Scientist: The target is an Lrp/AsnC family leucine-responsive transcriptional regulator from Motilibacter peucedani. Its site spans a helix, neighboring strands and a loop.

The target sequence is MTCTVPVVPTNPRLTLDRTDGLIVECLQRDARMSIADLARTVSLSSSATAERLRRLLEAGVITGYSAVLSPESLGYQITAFVRVAYPSGTYKPFHDLLDSTPEIVEAHHVTGNECFIVKTLARSMKDLERITGRLATLGSITTHVVYSSPLPRRNLAPAAE

The starting binder, an 83-residue minibinder, is GDEERKRAFKNLMKLFNAFLDYAEENKNSKKRRKLYEKMKKKMEEVRREMLEEDFPEFFDDEEFQRLAEFFDEMMQEFFRESQ

Backbone model:
């Protein structure tokens, strides 16, 4: 309902101070850090720290907690990025495919001639053929198998001014 | 640097060999058999160009990139010939 409204935000983002930055830095390294340990690290009382953490969660700065897993340890030996040139029309078939294909761990709608970029895991080349074959029913695909990941993931810091 | 390039090459060769093993078991059409033989020949050429001791002296970045592109092209064509 707000797609035609001017670009001015109607709900300004929470401004993060230095202490908020330290909190999110610590929790990204160890999400199991106790409130007491976190409070000591950021030089606040436990109650003040808990209040800040609650505020960060409510504002959506912290969106959740989860374990980070090794795909290889779970049996996935292949990582691939698949570009899908999806024809114009409804995207329901693409969304249905995503819902039914748990090996696809990321999907992004991008600018340019190719509508979607998908990151998928696969147990083997046979498994990769199965997964990419499903995507190929939706449009022309180009598959790129990852053979090196110099930076698999990095913790986030607030943007610099 | 040099160690990252060596590791990337080893990983590409491992993936290419895994694909060759898959393709050998699944070359069930004339086109797939032709693609398999082309990939097998390319891999034999790569092995022949390597010295016993050192990889970096014998495989420059352009050759590495062409090998990666060749692998992608063969894999995509082979999968397209499924069924």

Colleague: All structures and binding effects here are computed, not measured. The binder's first and third helices face target Met125, Glu129 and the stretch from Thr142 to Tyr147.

Scientist: What does Y22D do in the binder's first helix?

Colleague: Predicted binding is greatly reduced. Binder Tyr22 lies against target Met125 and Lys126 and hydrogen-bonds to Glu129. Aspartate probably loses that cover and repels Glu129, though the model cannot place this binder reliably.

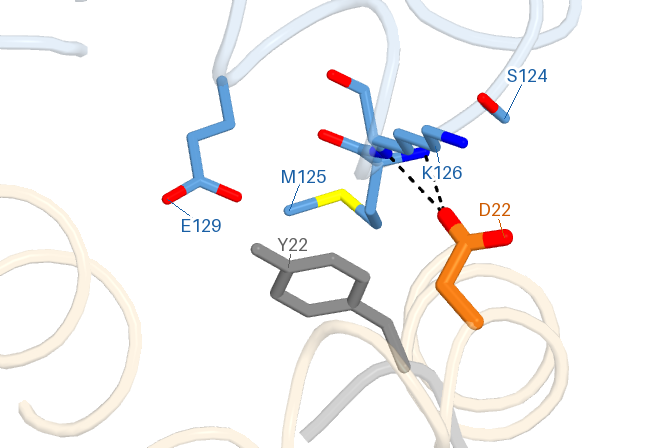
Y22D near target Met125, Lys126 and Glu129, with the old side chain gray, the new orange and target residues blue. These views use one predicted model apiece and draw its polar contacts as dashes; the text counts only contacts that most of the models share.

Scientist: And Y22K, with L12F in the same helix?

Colleague: Again predicted binding is sharply reduced, with no trustworthy arrangement. Lysine could complement target Glu129 but lacks tyrosine's ring, while phenylalanine might crowd target Tyr147, which binder Leu12 touches. Either mutation could be responsible.

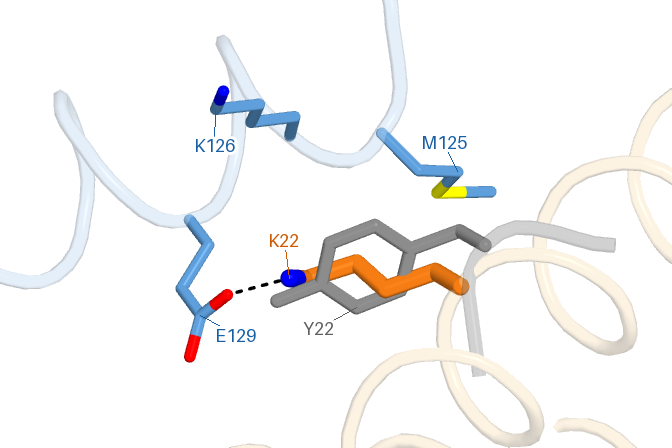
Y22K near target Met125, Lys126 and Glu129.

Scientist: What about Q76N, in the third helix?

Colleague: Predicted binding is improved, making this the running best. Binder Gln76 rests against target Thr142, whereas asparagine contacts Thr143 and hydrogen-bonds to its backbone. The shorter amide seems to suit this strand.

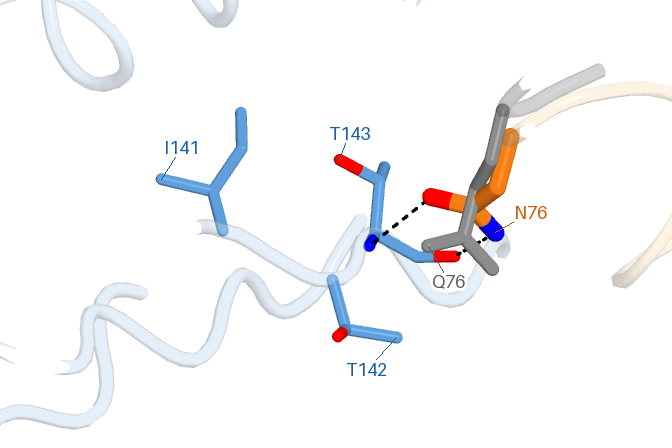
Q76N beside target Ile141, Thr142 and Thr143.

Scientist: Suppose that helix also takes F64L and M75L.

Colleague: With these, predicted binding is improved, and both carry forward. Binder Leu64 keeps phenylalanine's contact with target Tyr147. Leu75 retains target Thr143 but gives up Val145, which binder Phe71 now covers, and binder Asn11 loses its packing against Tyr147. The nonpolar surfaces may fit better, but neither mutation can be credited alone.

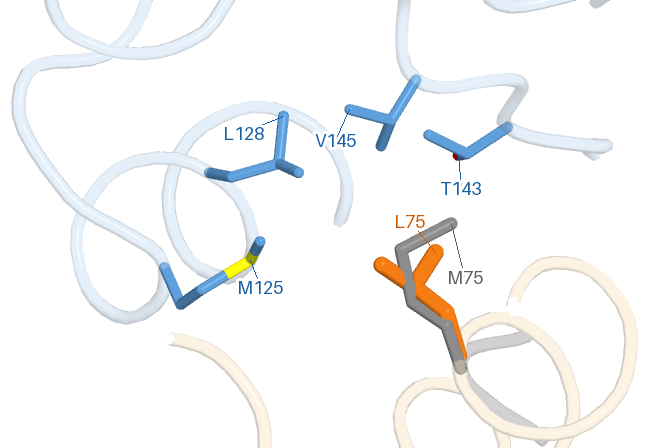
M75L among target Met125, Leu128, Thr143 and Val145.

Scientist: How does F79K fare, further along that helix?

Colleague: It leaves predicted binding much reduced. Binder Phe79 sits against target Leu128 and Glu129. Lysine forms a salt bridge with Glu129 and a hydrogen bond to target Thr132, but leaves Leu128, and binder Tyr22 loses its bond to Glu129. The new polar contacts apparently cannot replace the ring's packing.

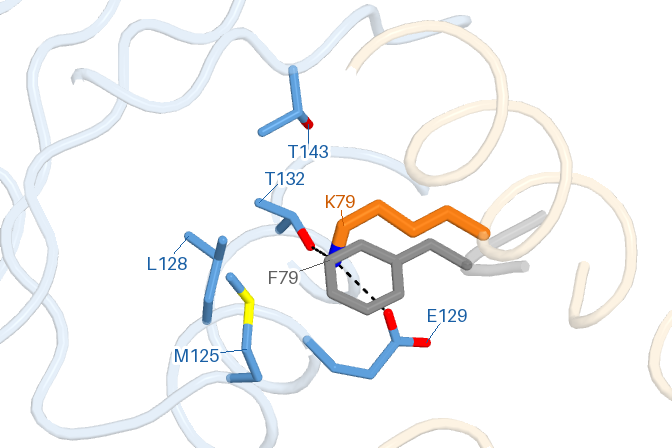
F79K near target Leu128, Glu129 and Thr132.

Scientist: What happens with N11Q and A68W?

Colleague: Predicted binding is reduced. Binder Asn11 hydrogen-bonds to the backbone of target Tyr147, while glutamine only leans against that residue. Binder Trp68 keeps alanine's contact with Tyr147 and adds a hydrogen bond. The lost backbone bond or the added bulk may outweigh that gain.

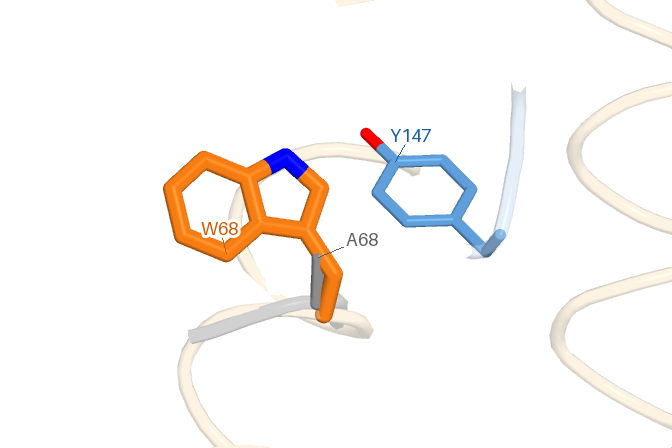
A68W beside target Tyr147.

Scientist: Take R7K, D72E and S82G together.

Colleague: Predicted binding is improved, and all three join the running best. Binder Glu72 keeps aspartate's hydrogen bond to target His144 and also lies against it, plausibly through its longer reach. Binder position 7 has no lasting target contact either way, Gly82 newly grazes target Glu129, and binder Asn11 regains its packing against target Tyr147. Each mutation's share is unknown.

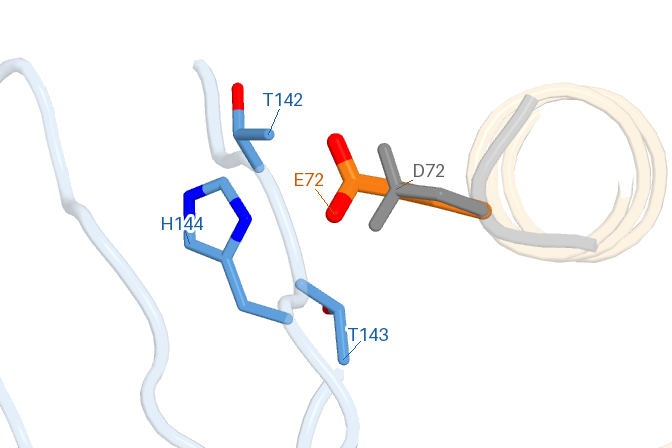
D72E near target Thr142, Thr143 and His144.

Scientist: What about M39A and E49K, in the second helix?

Colleague: Predicted binding is essentially unchanged, so the running best stands. Neither position engages the target before or after, although binder Leu75 gains contact with target Met125.

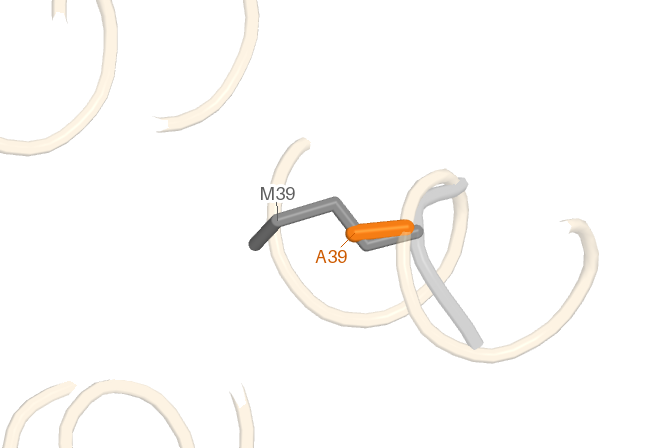
M39A, with no target residue close enough to draw.

Scientist: And F55K, in a binder loop?

Colleague: Here predicted binding is about the same, and the mutation is not kept. Both phenylalanine and lysine stay clear of the target.

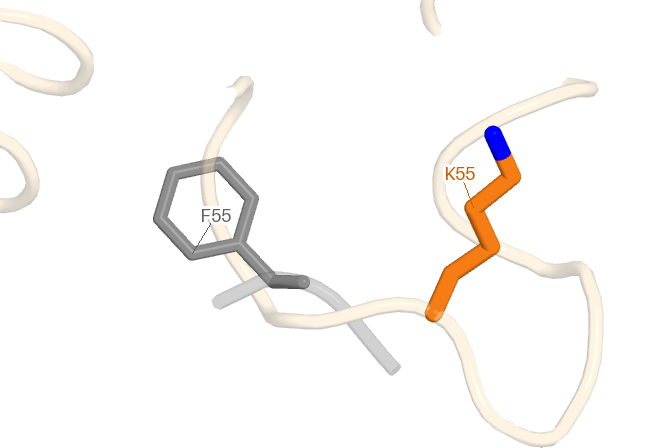
F55K, with the old binder laid onto the new pose and no target residue close enough to draw.

Scientist: What does N76Q do, restoring the original residue?

Colleague: Predicted binding is reduced. Glutamine keeps the hydrogen bond to target Thr143's backbone but shifts its packing to Thr142. Binder Glu72 stops lying against target His144, and binder Gln83 leaves target Ala136. So asparagine's advantage probably involves its fit as well as the bond.

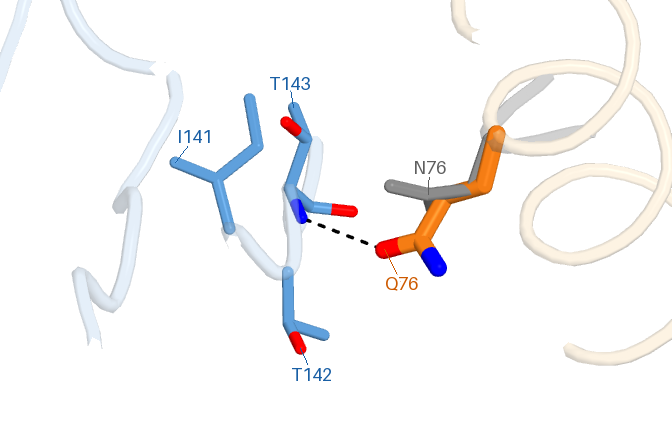
N76Q beside target Ile141, Thr142 and Thr143.

Scientist: How about F71W, in the third helix?

Colleague: Predicted binding is effectively unchanged, so binder Phe71 stays. Tryptophan trades phenylalanine's contact with target Val145 for Met125, apparently an even exchange of nonpolar partners.

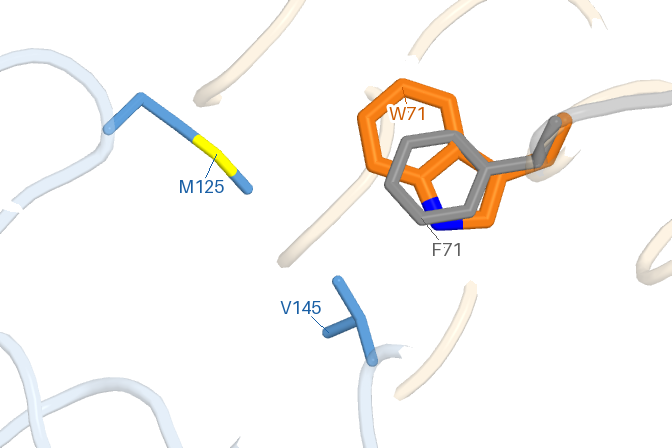
F71W near target Met125 and Val145.

Scientist: And A18M, E52S and F55K combined?

Colleague: They leave predicted binding much the same, and none is kept. Binder Ala18 only brushes target Met125, while methionine reaches Gln77, Ile78 and Met125. Binder positions 52 and 55 remain off the interface. The extra contact brings no evident benefit.

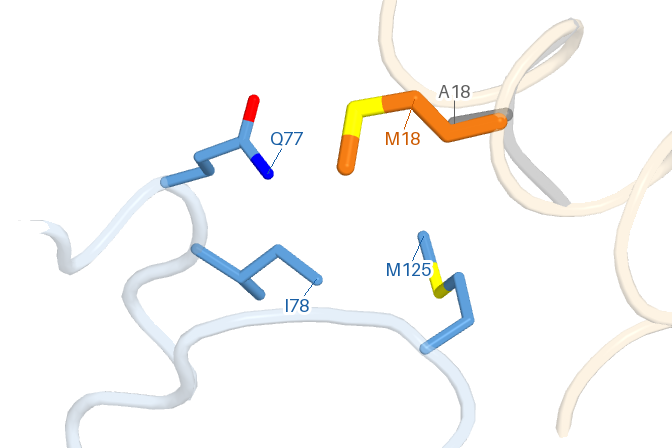
A18M near target Gln77, Ile78 and Met125.

Scientist: What comes of F19V with L64E?

Colleague: Predicted binding is reduced. Binder Val19 still touches target Met125, as phenylalanine does, while Glu64 swaps leucine's packing against target Tyr147 for a hydrogen bond. Binder Leu15, Leu75 and Gln83 lose target Met125, Thr143 and Ala136, respectively. Less nonpolar cover at either mutated position could loosen the interface.

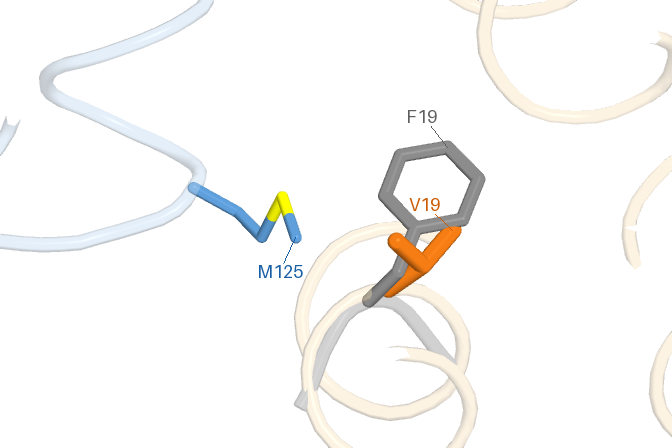
F19V beside target Met125.

Scientist: How do L15V and F79H fare?

Colleague: For this design, predicted binding is greatly reduced. Binder Leu15 spans target Met125, Val145 and Tyr147, but valine reaches only Val145. Binder His79 keeps target Glu129 and, like lysine earlier, loses Leu128. Both losses of hydrophobic contact may matter.

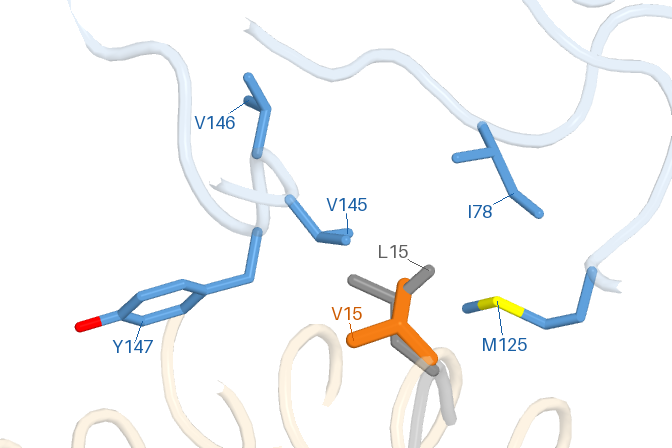
L15V among target Met125, Val145 and Tyr147.

Scientist: What about A8F, E72Q and Q83V?

Colleague: Predicted binding is strongly reduced. Binder Phe8 touches target Tyr147, as alanine does, but binder Leu64 loses that residue and Phe71 loses target Val145. Binder Gln72 keeps the hydrogen bond to target His144 and adds one to Thr143's backbone, yet loses glutamate's charge and packing. The binder's terminal Val83 only skims target Ala136. Crowding by Phe8 is one possible cause.

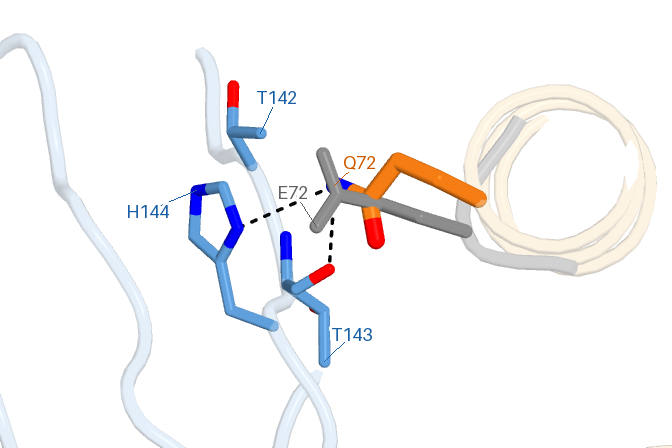
E72Q near target Thr142, Thr143 and His144.

Scientist: And L12Y, L15K and A68L?

Colleague: Together they leave predicted binding far reduced. Binder Tyr12 has weaker contact with target Tyr147 than leucine has, and Lys15 merely grazes target Gln77, Met125, Val145 and Val146. Binder Leu68 still meets Tyr147, but Leu64 no longer does. A charge in this hydrophobic patch is probably costly, though the larger residues may contribute.

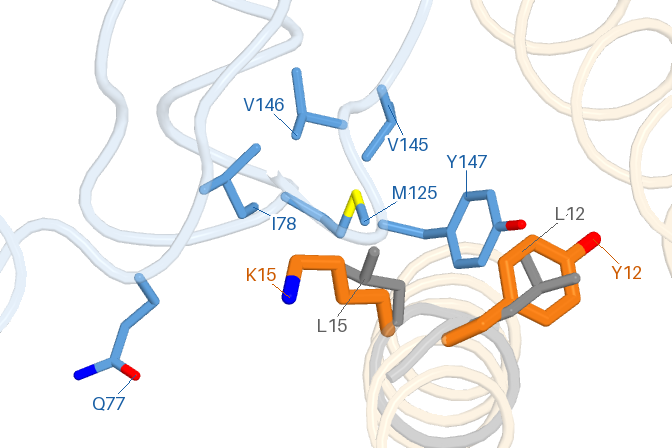
L15K and L12Y near target Met125, Val145, Val146 and Tyr147.

Scientist: Which design is best overall?

Colleague: The one carrying R7K, F64L, D72E, M75L, Q76N and S82G. Its predicted binding is greatly improved over the start, and its interface is modelled with confidence.

Its sequence is GDEERKKAFKNLMKLFNAFLDYAEENKNSKKRRKLYEKMKKKMEEVRREMLEEDFPEFFDDEELQRLAEFFEEMLNEFFREGQ

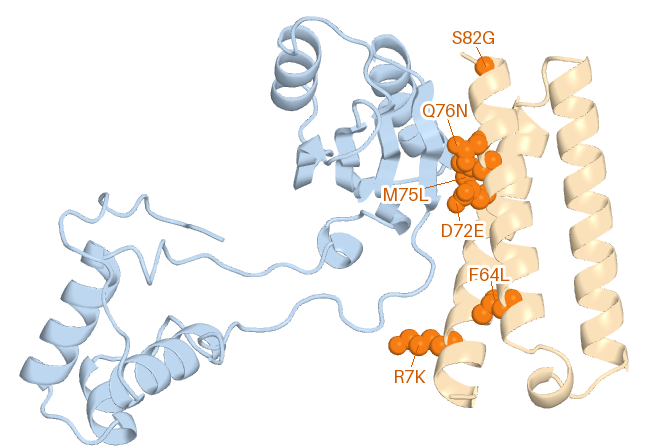
The final complex, with the target pale blue, the binder pale orange and side chains that differ from the start as orange spheres.

Scientist: What does this target want from a binder?

Colleague: The predictions favor nonpolar cover over target Met125, Leu128, Val145 and Tyr147. Binder Leu15 bridges most of that patch, Phe19 meets Met125, Phe71 meets Val145 and Phe79 covers Leu128. Around target Tyr147, they favor binder Ala8, Leu12, Leu64 and Ala68, though the evidence there comes from combined mutations.

Polar groups seem to need the right reach. Binder Asn76 and Asn11 bond to the target backbone at Thr143 and Tyr147, with binder Leu75 also against Thr143. Binder Glu72 meets target His144, while binder Tyr22 and Arg32 pair with target Glu129.

The clearest things to avoid are aspartate at binder position 22, lysine at 79 and lengthening Asn76 to glutamine. More tentatively, avoid shrinking or charging binder Leu15, or adding bulk around target Tyr147. In these predictions, a new hydrogen bond or salt bridge does not make up for lost hydrophobic packing.